# Minibinder variants against a Paenibacillus DUF3906 protein

The binder covers an exposed strand and a neighboring helix of its target, a DUF3906 domain-containing protein from Paenibacillus. This surface offers backbone hydrogen bonds along the strand and a hydrophobic patch bordered by charged side chains.

Target sequence: MYLYKLEVELPDQLTYFVVIAETDEKAFEYVEPVAAKYYIATPEMKSVAIVEKKRMEKGTGYVIETGKI

Starting design, an 89-residue minibinder: SRAVEVDRGTHIVRVLMFRLAGNWWAYAGVFENTPDETVVFGKAVEVDSERVAEKVFDRLERLARTRPVSVLARLFQRVLQKYKEGNNQ

Here is the predicted structure of the unmutated complex.
């Protein structure tokens, strides 16, 4: 079981998804339902990259930077 | 869907083709051969059809088995970008 950080290419931006999955294929399968819950209209996804992958353990996580304040 | 995993000693290389949301996708990944599977490269793109996905899968698998690990990320990126949906040449 892994914690994935995915870079998802949308038509007008790059976004980052964090998903829990047992395999790379499952991680990709989860992108669409996660996007559907977040966006009013589910955007077309052009590519998905696995940027980071870690074994899922207590204390595992990702820092997601959104730019300087 | 199809999947291969190639053990290159220091790295594990994975190649997939799969259907997602009615569309075909091709994927290649390169990971350090450690419990965490630290990511060197991992990208999937939507392709135009099942036939294109098969063509891409076969090419990615051939690269995974024959080329040095140090160049796989660059080569996989080039192949995936070439066949990404909308990039007909």
């Amino acid at each position: 079981m892994y914690l994935y950080k995915l870079e998802v290419e949308l038509p007008d931006q790059l976004t980052y998804f964090v998903v829990i999955a047992e395999t790379d294929e499952k991680a990709f399968e989860y992108v669409e339902p996660v996007a559907a819950k977040y966006y009013i209209a589910t955007p077309e996804m052009k590519s998905v990259a696995i940027v980071e992958k870690k074994r899922m353990e207590k204390g595992t996580g990702y820092v997601i930077e959104t730019g300087k304040i | 869907s199809r999947a291969v995993e190639v053990d290159r000693g220091t790295h594990i290389v994975r190649v997939l083709m799969f259907r997602l949301a009615g569309n075909w996708w091709a994927y290649a990944g390169v990971f350090e051969n450690t419990p965490d599977e630290t990511v060197v490269f991992g990208k999937a793109v939507e392709v135009d059809s099942e036939r294109v996905a098969e063509k891409v899968f076969d090419r990615l698998e051939r690269l995974a088995r024959t080329r040095p690990v140090s160049v796989l990320a660059r080569l996989f990126q080039r192949v995936l970008q070439k066949y990404k949906e909308g990039n007909n040449q």

All structures and outcomes here are predicted by computation, and none is measured in the laboratory. Each trial makes one replacement in the template, which is the best design so far and is initially the starting design.

## 1. Gly42Leu

Binder Gly42, in the fourth strand, forms a backbone hydrogen bond with target Ile50. The calculation strongly disfavors leucine here, and the template keeps glycine. No reliable bound arrangement is predicted, possibly because the paired strands leave too little room for the added side chain.

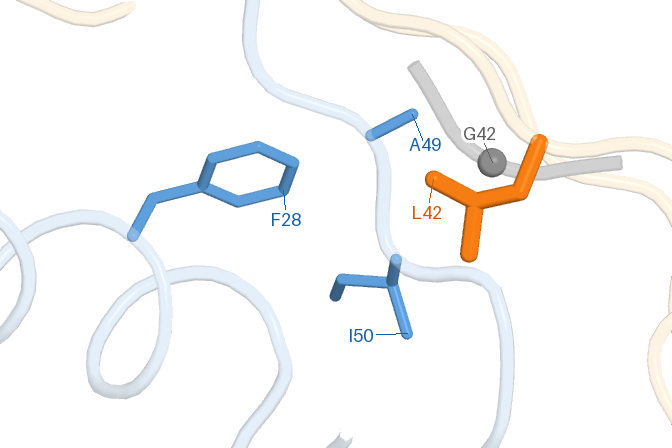
Gly42Leu, with the old residue in gray, the new side chain in orange and target Phe28, Ala49 and Ile50 in blue. Only one of the repeated predictions is pictured each time, with dashes for its possible hydrogen bonds; the text follows the consensus of the predictions, so the two can differ.

## 2. Phe18Arg

In the binder's second strand, Phe18 rests against target Phe28. Arginine is neither favored nor disfavored, so phenylalanine stays. The new side chain contacts target Glu25 and Glu29 and forms salt bridges with both, which may offset the lost aromatic packing.

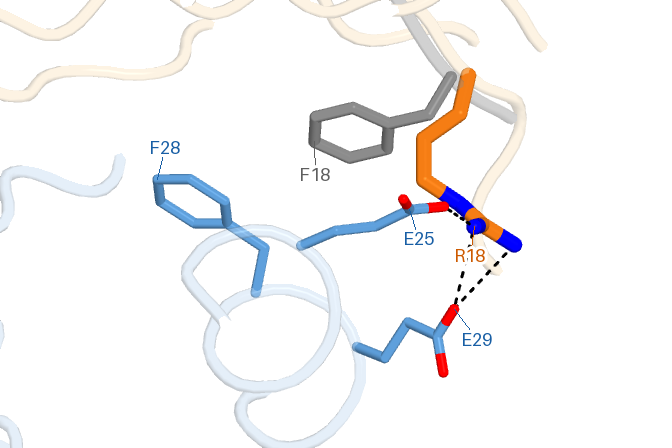
Phe18Arg with target Glu25, Phe28 and Glu29.

## 3. Leu20Arg

Binder Leu20, further along the second strand, only grazes target Phe28 and Glu29. This replacement is disfavored and is not kept. The complex cannot be modelled with confidence, so the cause is uncertain, but a long, charged side chain may fit poorly beside the hydrophobic patch.

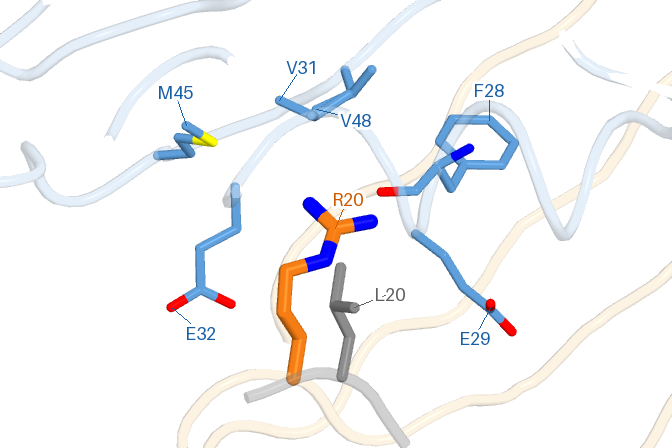
Leu20Arg with target Phe28, Glu29, Val31, Glu32, Met45 and Val48.

## 4. Gly42Phe

An aromatic residue replaces binder Gly42, the backbone partner of target Ile50. It is strongly disfavored, and glycine remains. As with leucine, no dependable model of the complex emerges, suggesting that bulk at this position obstructs the pairing of the strands.

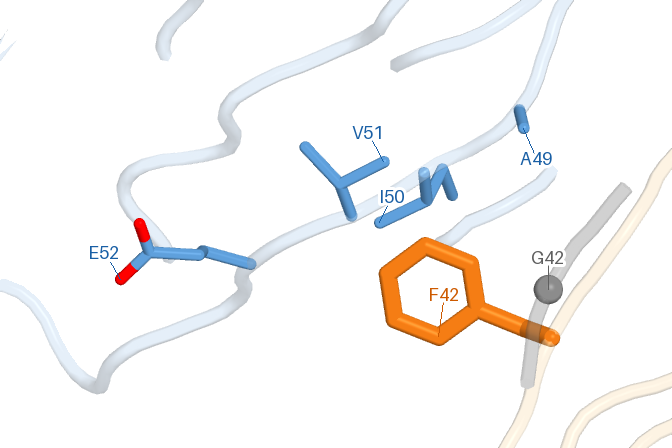
Gly42Phe beside target Ala49, Ile50, Val51 and Glu52.

## 5. Lys84Gly

Lys84, in a loop near the binder's C terminus, forms a salt bridge with target Glu9 and touches target Lys46. The calculation has no clear preference, and lysine is retained. Glycine makes no lasting target contact, and binder Tyr27 stops packing against target Asp24. Binder Glu85 also no longer sits near target Glu44, so reduced repulsion may balance the losses.

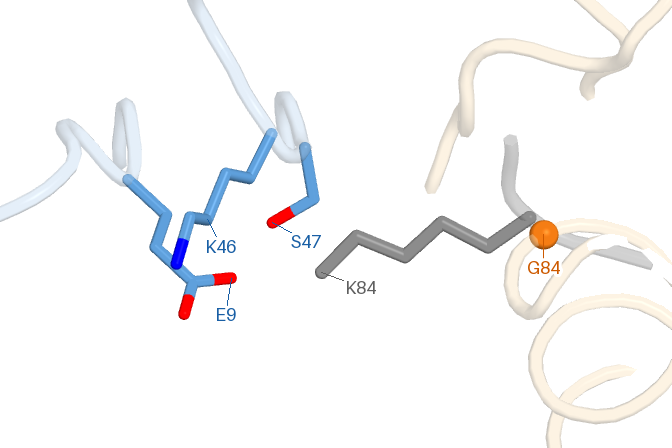
Lys84Gly with target Glu9, Lys46 and Ser47.

## 6. Val39Phe

From a binder loop, Val39 lies against target Ile50, Glu52 and Lys53. Phenylalanine is disfavored by a wide margin, leaving the template unchanged. The binder can no longer be placed reliably on the target, perhaps because the ring is too large for the space that valine fills.

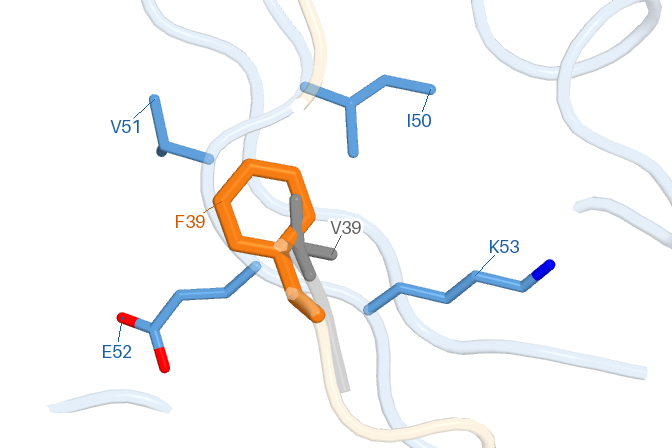
Val39Phe beside target Ile50, Val51, Glu52 and Lys53.

## 7. Leu16Met

Binder Leu16, in the second strand, touches Glu25 on the target helix. The calculation favors methionine, and Met16 enters the template. It keeps that contact and also reaches target Asp24 and Phe28. Its longer, unbranched side chain probably follows the helix surface better than leucine does.

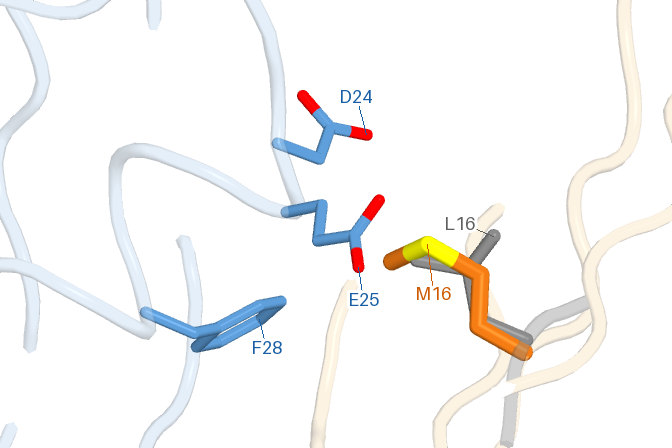
Leu16Met with target Asp24, Glu25 and Phe28.

## 8. Phe18Met

Methionine takes the place of binder Phe18, whose ring meets target Phe28. The variant is neither favored nor disfavored, and Phe18 stays. Methionine packs against the same target residue. Together with the arginine result, this suggests that the position does not require a ring.

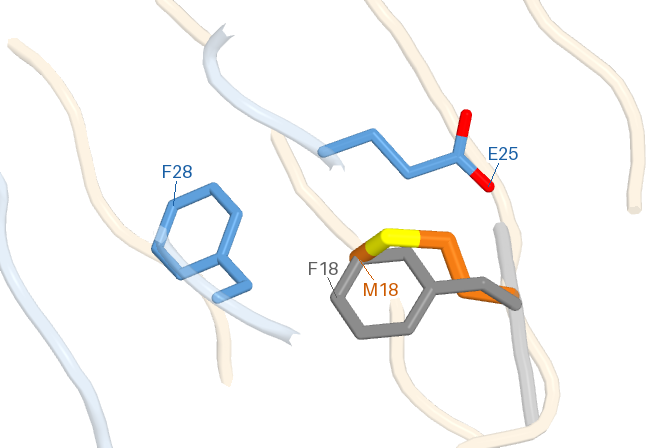
Phe18Met with target Glu25 and Phe28.

## 9. Tyr27Phe

Tyr27, in the binder's third strand, hydrogen-bonds to target Asp24 and sits against target Phe28 and Ile50. Phenylalanine is strongly favored and joins Met16 in the template. The ring keeps its hydrophobic contacts while the hydrogen bond disappears. That bond may not repay the cost of removing water from the tyrosine hydroxyl at the interface.

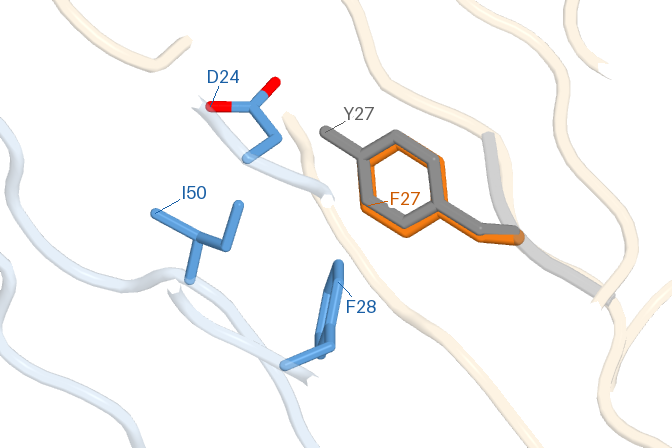
Tyr27Phe with target Asp24, Phe28 and Ile50.

## 10. Met16Asn

Binder Met16 spans target Asp24, Glu25 and Phe28. The calculation strongly disfavors asparagine, so methionine is kept. Asparagine hydrogen-bonds to target Glu25 but gives up the packing. Binder Arg14 also loses a salt bridge to target Asp24, while binder Leu20 gains contact with target Glu29. A short polar side chain seems a poor substitute for nonpolar coverage of the helix.

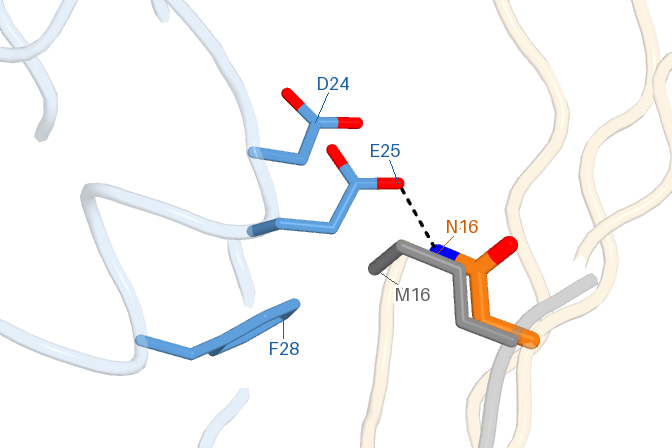
Met16Asn with target Asp24, Glu25 and Phe28.

## 11. Glu37Ala

Binder loop residue Glu37 contacts target Tyr2 and forms a salt bridge with target Lys53, while lying near the like charge of target Asp24. Alanine is strongly disfavored and is set aside. It only brushes Lys53, and binder Pro35 and Asp36 lose their contacts with target Arg55. The glutamate probably helps hold the whole loop in place, outweighing any repulsion.

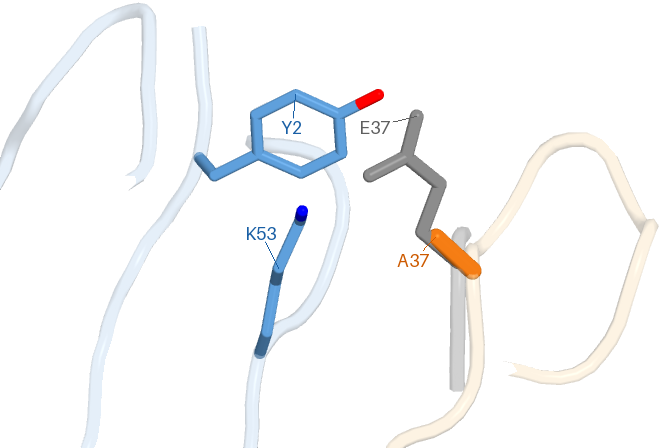
Glu37Ala with target Tyr2 and Lys53.

## 12. Asp36Ile

In the same binder loop, Asp36 hydrogen-bonds to the backbone of target Arg55. Isoleucine is heavily disfavored, and aspartate stays. The new side chain makes only glancing contact with target Tyr2 and Lys53, and binder Pro35 no longer packs against Arg55. Losing the hydrogen bond likely loosens the loop, with little packing gained in return.

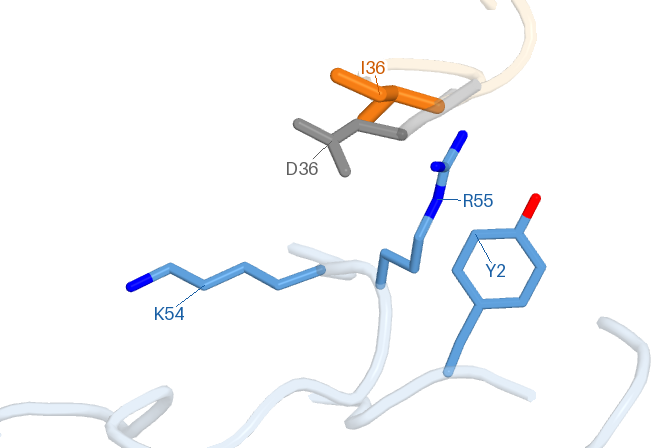
Asp36Ile with target Tyr2, Lys54 and Arg55.

## 13. Phe27Val

The ring of binder Phe27 lies against target Phe28 and Ile50. Valine is strongly disfavored by the calculation and is not carried forward. No trustworthy bound structure is predicted. Although hydrophobic, valine is probably too short to bridge the target's helix and strand as either aromatic residue does.

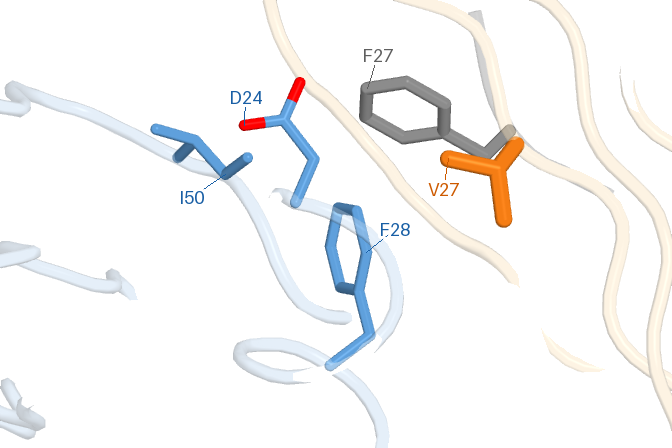
Phe27Val with target Asp24, Phe28 and Ile50.

## 14. Trp25Phe

Binder Trp25, in the third strand, lies along target Met45, Lys46, Ser47 and Val48. Phenylalanine is favored and becomes part of the template. Its ring touches only Met45, and binder Pro35 loses contact with target Arg55, but binder Leu20 now packs against target Val31, Glu32 and Met45. The smaller ring may let this part of the binder settle closer to the helix.

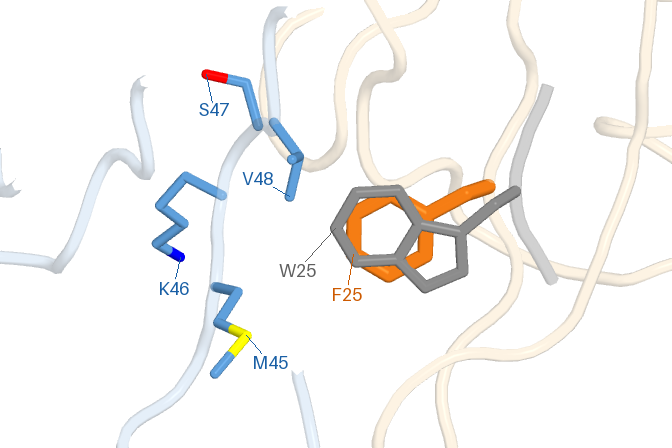
Trp25Phe beside target Met45, Lys46, Ser47 and Val48.

## 15. Phe31Asp

Also in the third strand, binder Phe31 contacts target Ile50 and Lys53. The calculation disfavors aspartate, and the template is unchanged. Aspartate forms a salt bridge with Lys53 but sits near target Asp24. Binder Asp36 loses its bond to target Arg55, while binder Glu37 moves clear of Asp24 and trades packing for a hydrogen bond at target Tyr2. Lost packing and a shifted loop plausibly outweigh the new polar contacts.

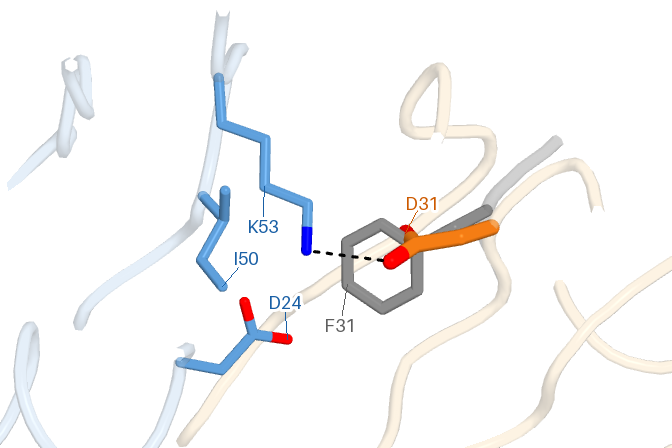
Phe31Asp with target Asp24, Ile50 and Lys53.

## 16. Phe27Tyr

With Phe25 now in the template, a hydroxyl is added to binder Phe27, which touches target Phe28 and Ile50. Tyrosine is disfavored, so phenylalanine remains. The hydrogen bond to target Asp24 returns, and binder Phe31 shifts its contact from Ile50 to Asp24. The hydroxyl may therefore disturb neighboring packing as well as being costly to bury.

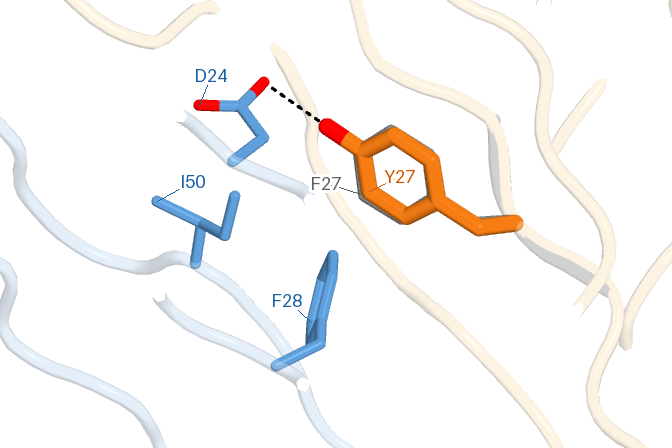
Phe27Tyr with target Asp24, Phe28 and Ile50.

## 17. Glu37Ala

In the current template, binder Glu37 still touches target Tyr2, pairs with target Lys53 and lies near target Asp24. Alanine is disfavored, though less sharply than in trial 11, and is not kept. It retains contact with Tyr2 but cannot form the salt bridge. Binder Phe31 leaves target Ile50 and binder Asp36 loses its bond to target Arg55, again suggesting that the glutamate steadies its neighbors.

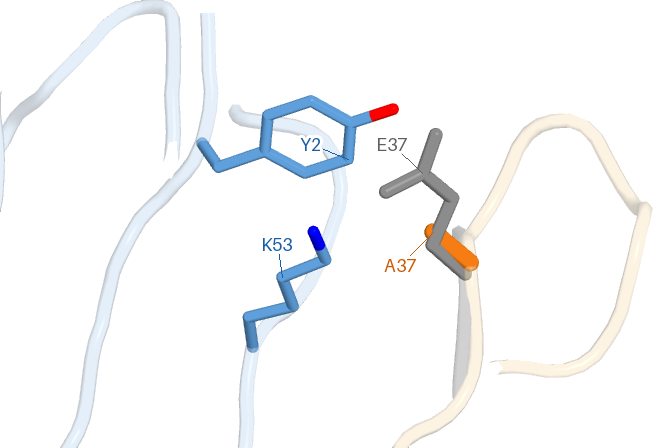
Glu37Ala beside target Tyr2 and Lys53.

## 18. Phe25Ile

Binder Phe25 rests on target Met45. The calculation strongly disfavors isoleucine, and the template keeps its ring. There is no reliable model of the complex to explain the result. A flat aromatic side chain, whether phenylalanine or tryptophan, may suit this site better than one that branches next to the backbone.

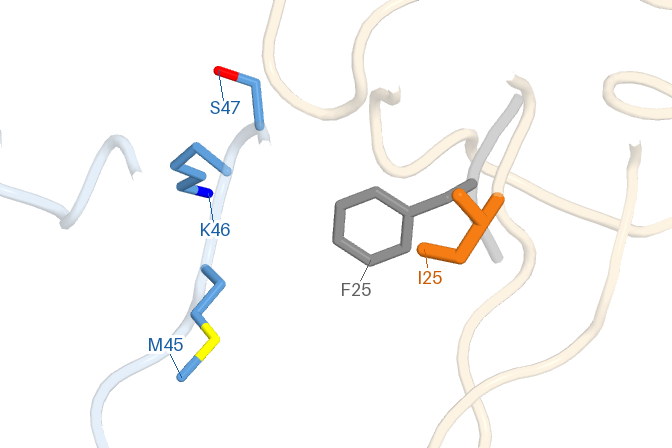
Phe25Ile with target Met45, Lys46 and Ser47.

## The final design and what this target wants

The best design of the series carries Leu16Met, Trp25Phe and Tyr27Phe. It is strongly favored over the starting design, and its interface is predicted with confidence.

Final sequence: SRAVEVDRGTHIVRVMMFRLAGNWFAFAGVFENTPDETVVFGKAVEVDSERVAEKVFDRLERLARTRPVSVLARLFQRVLQKYKEGNNQ

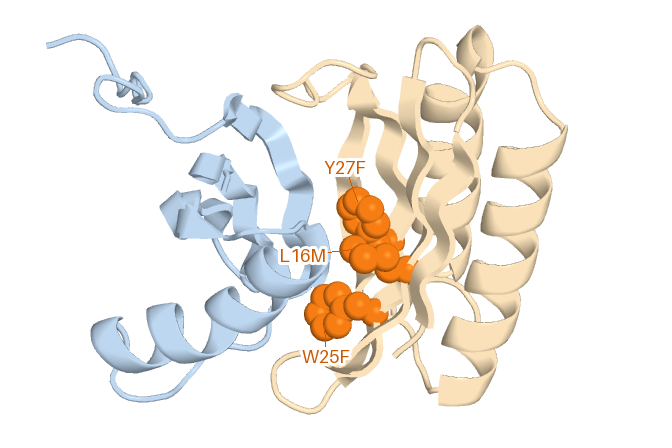
The final complex, with the target in pale blue, the binder in pale orange and the side chains that differ from the start as orange spheres.

The predictions favor a binder that pairs with the target's exposed strand, here through backbone hydrogen bonds from binder Gly42, Ala44 and Glu46 to target Ile50, Val48 and Lys46, respectively. This close approach appears to need compact binder residues, with glycine at 42 and valine at 39.

Beside the paired strands, the predictions favor well-fitted nonpolar side chains over target Phe28, Met45 and Ile50. On the binder, that means flexible methionine at 16, leucine at 20 and phenylalanine at 25, 27 and 31. The adjoining binder loop does best with acidic residues, as Asp36 bonds to the backbone of target Arg55 and Glu37 pairs with target Lys53. Binder positions 18 and 84 tolerate the replacements tried.

The calculation argues against bulk at binder positions 39 and 42, arginine at 20, branched aliphatic residues at 25 and 27, and nonpolar replacements for the loop acids. It also disfavors the polar groups tried at 16, 27 and 31, even though each makes a hydrogen bond or salt bridge with the target.